# Side-chain swaps in a minibinder against colipase-like protein 2

The target is colipase-like protein 2 from Eutheria, possibly just one domain of it.

Target sequence: MATTFALLVGVLLHCWGAHSLHTKNDRDRCFHHSECRSDCCLMDLDVGGAFCAPKGRITMACLPQTKGATNIICPCRIGLTCTSKDQMCPRRCHMI

Starting binder sequence: GPQKITVDGPLEFFEDRGLRMALVTAPKSAVKDVDLANIEAIVRDPRVSVDPVRLRPKKGRPAKILDNGDPDTSNLYLELQ

Structure prediction before any mutation:
Amino acid sequence: MATTFALLVGVLLHCWGAHSLHTKNDRDRCFHHSECRSDCCLMDLDVGGAFCAPKGRITMACLPQTKGATNIICPCRIGLTCTSKDQMCPRRCHMI
Amino acid sequence: GPQKITVDGPLEFFEDRGLRMALVTAPKSAVKDVDLANIEAIVRDPRVSVDPVRLRPKKGRPAKILDNGDPDTSNLYLELQ
């Protein structure tokens, strides 16, 4: 009884933590990808700072998600791959 | 002449608002106290080229050093001709 209850509470707390992330809307200021519903915290290289932005759709310019907190260009949406024809060309989102 | 830095990358090319840009990952020590308007990056990234790629910022458009979240590296961001 008590052991089962403690395990269930532990599972709920882990799920709750995951659901509290990614809550900011596009154009909201951010400091890390995990704050954004889009999972992309995009730098504003002209003004400074960063804001949540949508991930790339088909044909849009892209880069891989950074290991850090912010991107210079958002990665592609689920189901797309961020590739280029050769290493000297810009990457764009393509269907897998 | 220009300040030269030699780094291993990675080197990424991309388009930003219609402009051709380059992004180079560099050790923080390599970009410390550099003249961003008068820098030449010599990038040895074999995924891009067997020979080193030489990058200089477009005249009047100094390079930028951007935090990438890595404690040991920064990104050097340049507009190309």

All structures and binding effects here are computed rather than measured, so they may be mistaken.

## 1. p.Phe13Leu

Compared with the starting binder, p.Phe13Leu produces equivalent predicted binding. Phe13, on the binder's second strand, rests against target Met88, and leucine does the same. A flexible methionine seems content with either hydrophobic partner, so the ring offers no evident advantage. The starting binder remains the best design so far.

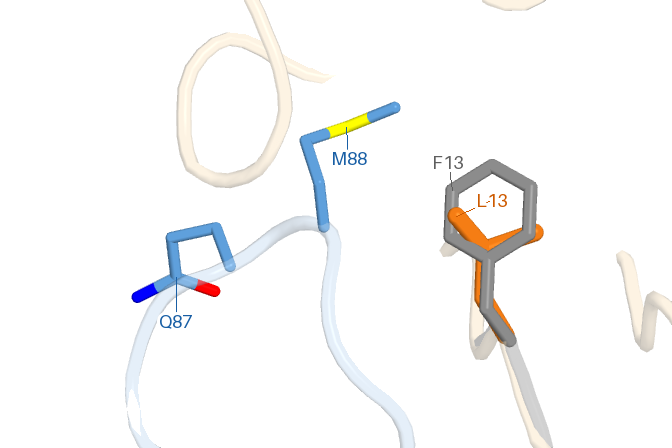
The p.Phe13Leu swap, with the old side chain in gray, the new one in orange, and target Gln87 and Met88 in blue. Here and below, any dashes link polar atoms that lie close in one sampled model; the text goes by what most predictions agree on, which may be fewer bonds.

## 2. p.Phe13Tyr

The predicted verdict on p.Phe13Tyr is unchanged binding. Tyrosine trades the packing against target Met88 for glancing contacts with Leu63, Gln87, Met88 and Pro90, and binder Glu15 loses its salt bridge to target Arg92. Neither of the old interactions looks decisive in this setting. Phe13 stays.

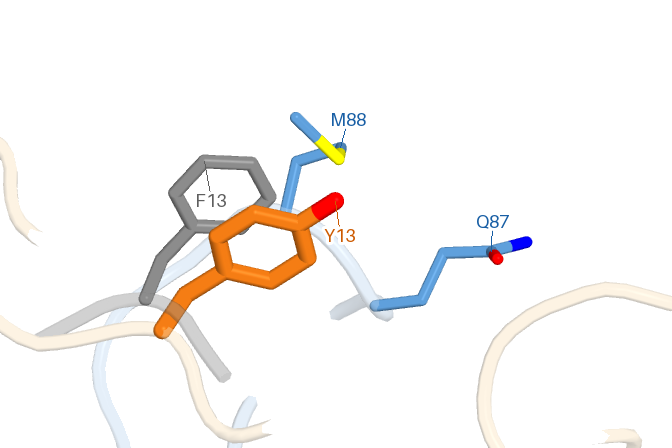
The p.Phe13Tyr swap beside target Gln87 and Met88.

## 3. p.Leu23Tyr

The design carrying p.Leu23Tyr is predicted to underperform the best design so far. Leu23, on the binder's third strand, makes a hydrophobic contact with target Ile72. A longer, rigid side chain with a polar tip may fit poorly there, but the variant cannot be placed reliably on the target, so that is only an inference. Leu23 is kept.

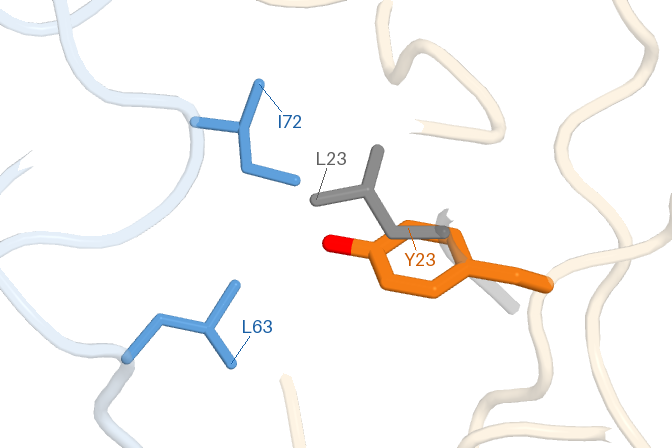
The p.Leu23Tyr swap with target Leu63 and Ile72.

## 4. p.Glu15Gly and p.Arg17Met

Set against the best design so far, p.Glu15Gly with p.Arg17Met comes out weaker in the prediction. Binder Glu15 pairs with target Arg92, and binder Arg17, in the loop after the second strand, pairs with target Asp46. Neither replacement can form a salt bridge, and glycine may also loosen the strand. With two swaps and no dependable model of the complex, the blame cannot be divided. Both are dropped.

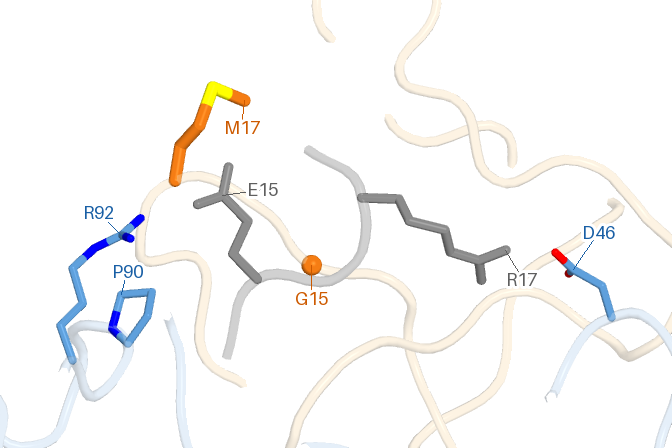
The p.Glu15Gly and p.Arg17Met variant laid onto the earlier design's pose, with target Asp46, Pro90 and Arg92.

## 5. p.Leu19Arg and p.Arg47Met

Edited by p.Leu19Arg and p.Arg47Met, the binder is expected to hold the target more strongly. Leu19, on the binder's third strand, has no consistent partner, whereas arginine reaches target Asp46 and forms a salt bridge. Binder loop position 47 only grazes target Gln87 with either side chain. Elsewhere, binder Arg17 adds a bridge to target Asp44, while binder Leu23 and Tyr77 lose their packing against target Ile72 and Leu45, respectively.

Better pairing with the two aspartates is a plausible explanation, although neither swap is tested alone. Both are carried forward.

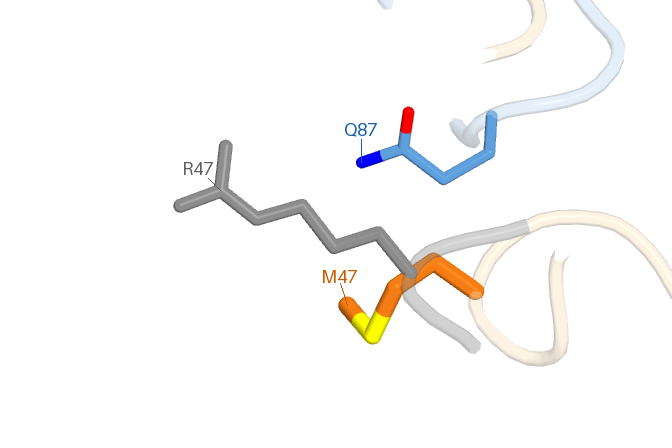
The p.Arg47Met swap next to target Gln87.

## 6. p.Arg17Lys

Relative to the best design so far, p.Arg17Lys produces tighter predicted binding. Lysine bridges to target Asp44 and Asp46 just as arginine does, and the binder shifts on the target. The unchanged partners do not explain the gain, though a more compact charged group may allow a better seating. Lys17 is adopted.

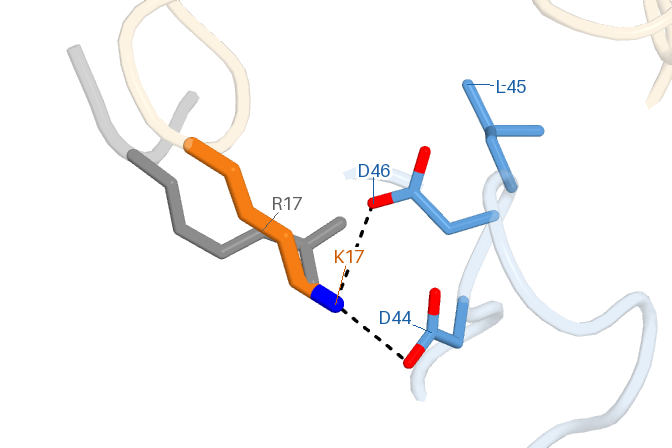
The p.Arg17Lys swap with target Asp44, Leu45 and Asp46.

## 7. p.Lys64Leu

For p.Lys64Leu, the computed verdict is reduced binding. Lys64, on the binder's sixth strand, has no stable contact at this stage, and leucine finds one with target Leu45. The binder also moves, bringing its Glu12, Phe13 and Leu23 against target Leu63, Gln87 and Ile72, respectively.

In exchange, binder Phe14 leaves target Leu63, and the bridges from binder Lys17 to target Asp44 and from binder Arg19 to target Asp46 break. The added packing apparently does not make up for those losses. Lys64 stays.

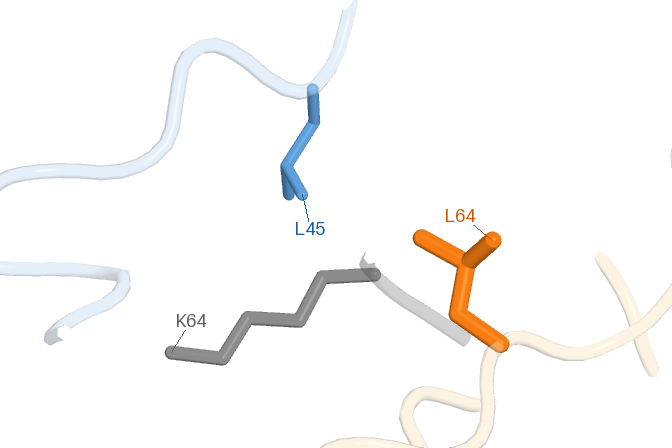
The p.Lys64Leu swap near target Leu45, with the old binder laid onto the new pose.

## 8. p.Lys17Tyr

With p.Lys17Tyr, the design falls far behind the best design so far in predicted binding. Tyrosine removes the positive charge that pairs with target Asp44 and Asp46 and puts a bulky ring in the loop. No trustworthy pose emerges, but the lost charge is a likely cause, since both lysine and arginine serve here. Lys17 is retained.

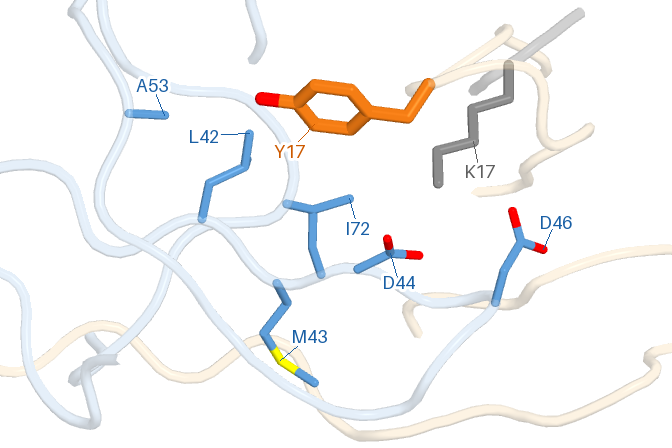
The p.Lys17Tyr variant laid onto the earlier design's pose, with target Leu42, Met43, Asp44, Asp46, Ala53 and Ile72.

## 9. p.Asp67Val and p.Tyr77Phe

Versus the best design so far, p.Asp67Val with p.Tyr77Phe is modelled as far weaker. Binder loop residue Asp67 brushes target Gly68, and valine makes no lasting contact. On the binder's seventh strand, phenylalanine keeps Tyr77's packing against target Ile72. The pose shifts, and binder Glu12 gains contact with target Leu63.

These modest changes do not account for so large a drop. The aspartate may help shape its loop, or the tyrosine hydroxyl may matter. Neither swap is kept.

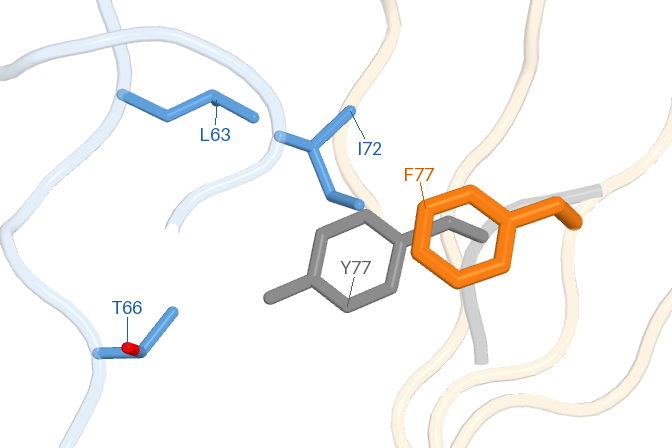
The p.Tyr77Phe swap with target Leu63, Thr66 and Ile72.

## 10. p.Lys17Tyr and p.Asp67Asn

If the binder takes p.Lys17Tyr and p.Asp67Asn, it is predicted to bind much less strongly. Its placement is uncertain, so the new contacts cannot be read. Tyr17 again removes the charge facing target Asp44 and Asp46, and that swap alone already does comparable harm. This leaves little to learn about asparagine at binder position 67, beside target Gly68. Both swaps are set aside.

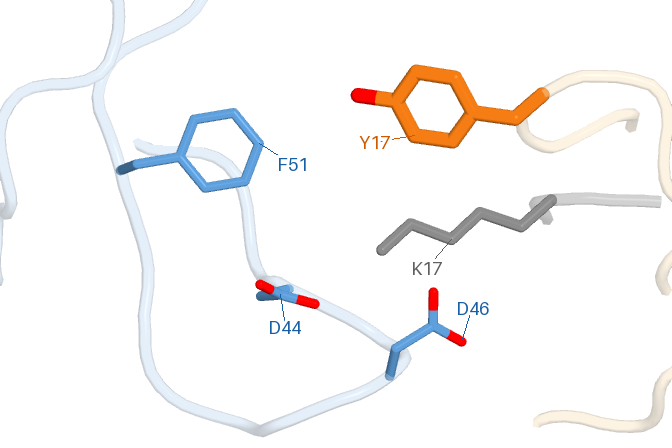
The p.Lys17Tyr swap with target Asp44, Asp46 and Phe51.

## 11. p.Asp16Trp

Compared with the best design so far, p.Asp16Trp gives tighter modelled binding. Asp16, at the end of the binder's second strand, holds a negative charge close to target Asp46. Tryptophan removes that charge and, as the binder resettles, spreads its ring across target Asp44, Leu45, Asp46 and Ile72. Relief of repulsion and extra buried surface probably both contribute. Trp16 is carried forward.

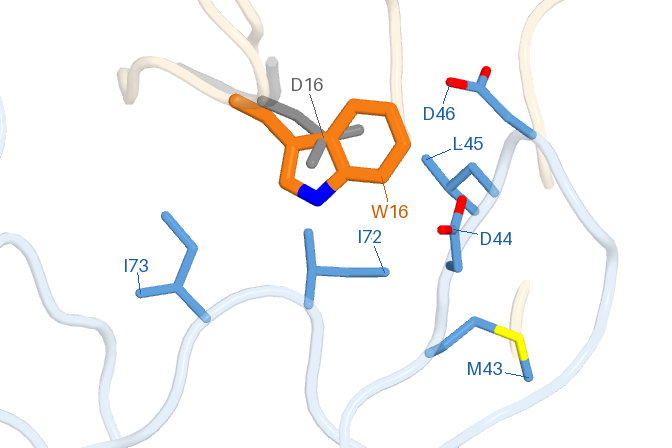
The p.Asp16Trp swap among target Met43, Asp44, Leu45, Asp46, Ile72 and Ile73.

## 12. p.Glu15Gln

The verdict on p.Glu15Gln is no real change in predicted binding. In this pose binder Glu15 only skims target Ile73, with no bridge to target Arg92, and glutamine behaves alike. A neutral side chain of similar shape seems to cost little when the charge is unpaired. Glu15 stays.

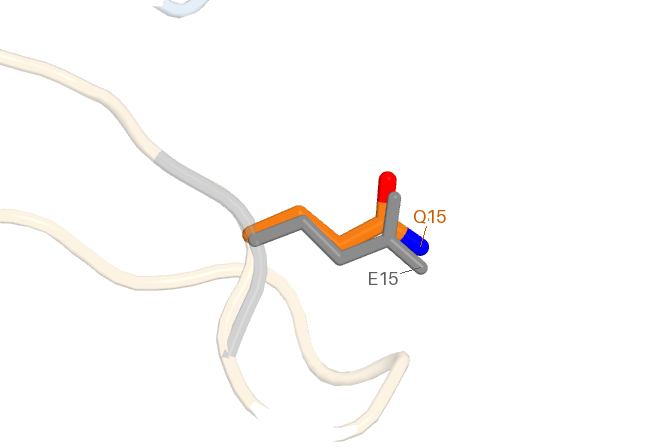
The p.Glu15Gln swap, with no target residue near enough to be drawn.

## 13. p.Asn68Asp

The design with p.Asn68Asp matches the best design so far in predicted binding. Binder loop residue Asn68 makes backbone-to-backbone hydrogen bonds with target Lys67 and Gly68, and aspartate keeps the one to Gly68. A main-chain interaction can plausibly survive a side chain of nearly identical shape. Asn68 is retained.

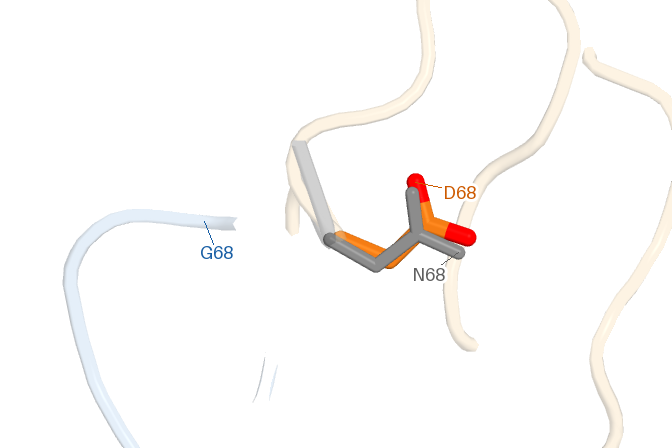
The p.Asn68Asp swap beside target Gly68.

## 14. p.Gly69His

Against the best design so far, p.Gly69His is computed to be weaker. Binder Gly69 lies lightly against target Lys67 and Gly68, while histidine leans on target Ala69. Binder Glu12, Leu66 and Asp70 gain packing with target Leu63, Met43 and Lys67, respectively. However, binder Leu66 leaves target Ile72, and binder Asn68 loses its backbone bond to target Lys67. Glycine may permit a loop shape that a larger residue disturbs, and it stays.

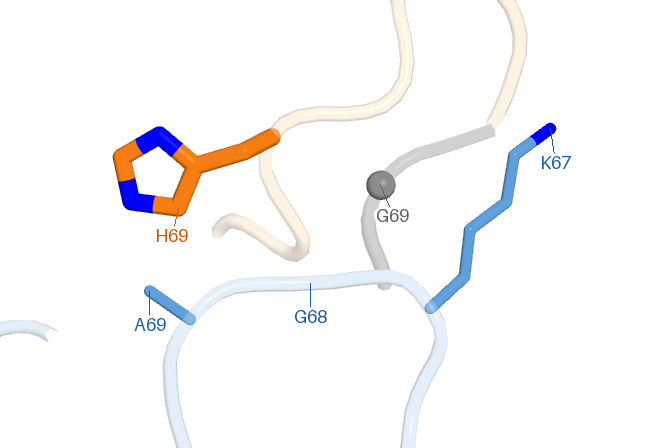
The p.Gly69His swap with target Lys67, Gly68 and Ala69.

## 15. p.Met47Arg and p.Tyr77Val

Given p.Met47Arg and p.Tyr77Val, the binder is expected to bind more strongly. The restored Arg47 packs against target Gln87, which methionine only grazes, although it brings a like charge near target Arg91. Val77 gives up tyrosine's packing on target Ile72 for light contact with Leu45 and Ile72.

Binder Glu12, Leu66 and Asn68 now settle against target Pro64, Met43 and Thr66, respectively. Binder Trp16 loses target Ile72, and binder Lys17 loses its bridge to target Asp46. A smaller residue at 77 may let its neighbors sit closer, but the swaps come together and neither can claim the credit. Both are adopted.

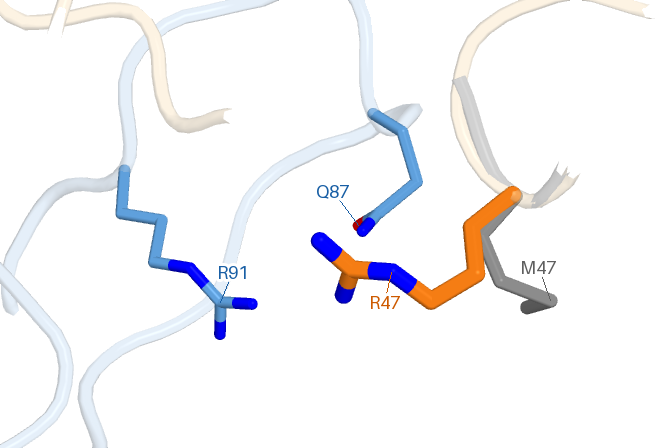
The p.Met47Arg swap with target Gln87 and Arg91.

## 16. p.Leu23Trp and p.Asn75His

Together, p.Leu23Trp and p.Asn75His produce far looser predicted binding than the best design so far. Binder Leu23 now rests on target Leu63, and tryptophan reaches both Leu63 and Ile72. Position 75, on the binder's seventh strand, hardly meets target Thr66 with either residue. Meanwhile, binder Asn68 loses its packing on target Thr66 and its backbone bond to target Lys67.

Extra bulk may push that loop out of place. This would fit the poor showing of tyrosine at 23, though His75 could also contribute. Neither swap is kept.

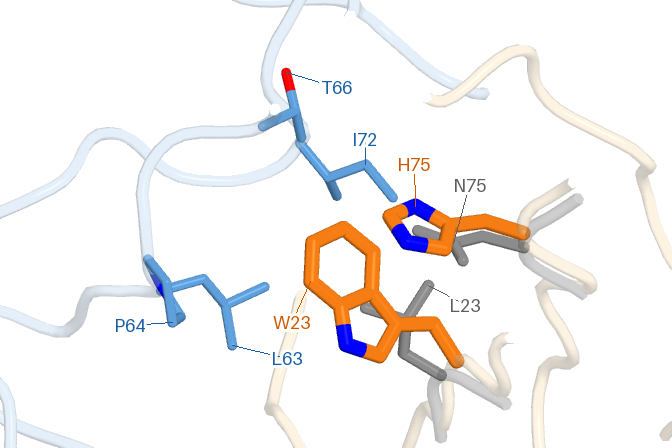
The p.Leu23Trp and p.Asn75His swaps with target Leu63, Pro64, Thr66 and Ile72.

## 17. p.Phe13Leu and p.Asn68Asp

The modelled verdict on p.Phe13Leu with p.Asn68Asp is greatly reduced binding. Binder Leu13 still meets target Met88, but binder Asp68 changes register. Its backbone bonds to target Ala69 instead of Lys67 and Gly68, and its packing moves from target Thr66 to Gly68 and Thr70. Binder Glu12 slides from target Pro64 to Leu63 and binder Lys64 stops packing on target Leu45, although binder Lys17 regains target Asp46.

Each swap is neutral alone in an earlier design, so either the combination or the changed background appears to remove that tolerance. Both are dropped.

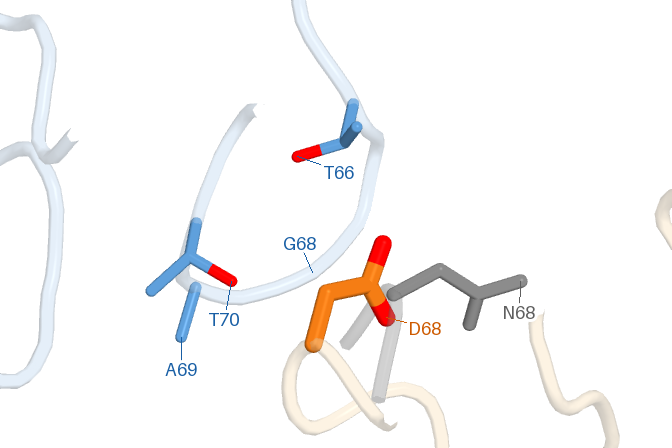
The p.Asn68Asp swap with target Thr66, Gly68, Ala69 and Thr70, the old binder laid onto the new pose.

## 18. p.Asn68Thr and p.Gly69Pro

The pair p.Asn68Thr and p.Gly69Pro is predicted to trail the best design so far. Proline presses on target Lys67 and Gly68 more fully than glycine does, but threonine keeps none of binder Asn68's contacts. Binder Lys64 also loses its hydrogen bond and packing with target Leu45, and binder Glu12 moves from target Pro64 to Leu63.

Binder Lys17 and Leu23 recover target Asp46 and Ile72, respectively, yet the gains seem a poor exchange for the hydrogen bonds. The loop stays as it is.

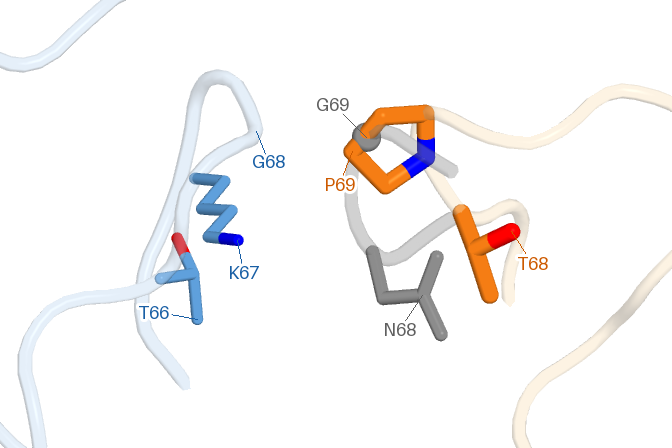
The p.Asn68Thr and p.Gly69Pro swaps with target Thr66, Lys67 and Gly68.

## 19. p.Glu12Arg and p.Phe14Leu

Beside the best design so far, p.Glu12Arg with p.Phe14Leu is far weaker in the prediction. Both sit on the binder's second strand. Glu12 packs against target Pro64 and pairs with target Arg91, whereas arginine offers only a hydrogen bond to target Thr66. Phe14 spans target Leu63, Ile72 and Ile73, while leucine reaches Leu63 alone.

Binder Asn68 also loses its backbone bonds and its packing on target Thr66, though some new packing forms on target Leu45 and Lys67. Charge reversal and reduced hydrophobic cover could each be responsible. Neither swap is carried forward.

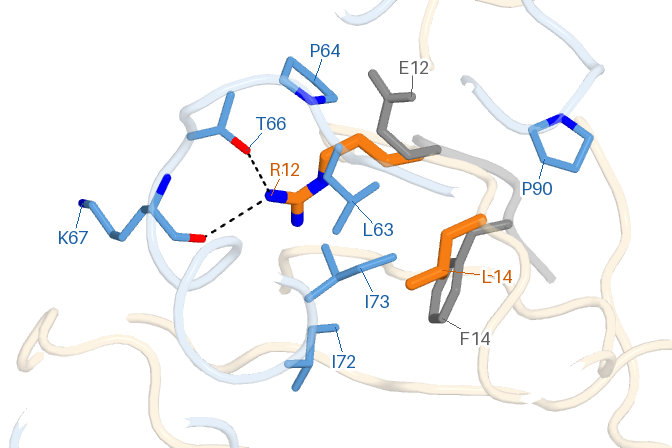
The p.Glu12Arg and p.Phe14Leu swaps with target Leu63, Pro64, Thr66, Lys67, Ile72, Ile73 and Pro90.

## What the predictions favor

The best overall is design 15, which has a confidently modelled interface and far better predicted binding than the start. It differs from the starting binder by p.Asp16Trp, p.Arg17Lys, p.Leu19Arg and p.Tyr77Val.

Final binder sequence: GPQKITVDGPLEFFEWKGRRMALVTAPKSAVKDVDLANIEAIVRDPRVSVDPVRLRPKKGRPAKILDNGDPDTSNLVLELQ

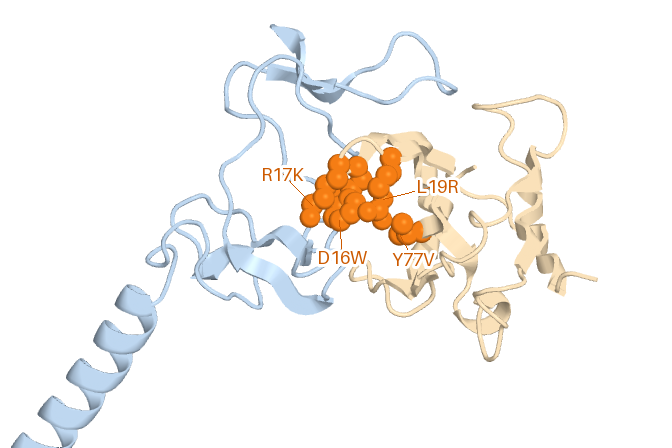
The whole final complex, with the target in pale blue, the binder in pale orange, and side chains that differ from the start as orange spheres.

Around target Asp44 and Asp46, the predictions favor positive charge beside a broad, uncharged ring. Binder Lys17 pairs with Asp44, binder Arg19 pairs with Asp46, and binder Trp16 covers both aspartates and the intervening Leu45. An acid at 16 or tyrosine at 17 is disfavored. Target Arg91 and Arg92 take acidic partners, binder Glu12 and Glu15, although glutamine is tolerated at 15 in the design where it is tried.

The hydrophobic contacts come from binder Phe14 over target Leu63, Ile72 and Ile73, binder Leu23 on target Leu63, and binder Leu66 on target Met43 and Ile72. Binder Phe13, Arg47 and Val48 cover target Gln87 and Met88. Designs with an aromatic residue at 23 fare worse, while the small Val77 is favored in company with Arg47.

The predictions also favor hydrogen bonds to the target's backbone, from binder Lys64 to Leu45 and from the main chain of binder Asn68 to Lys67 and Gly68, with glycine kept at binder position 69. They argue against adding packing at the expense of these bonds or of the charge pairing with the aspartates, and against assuming that swaps tolerated separately will be tolerated together in a different design.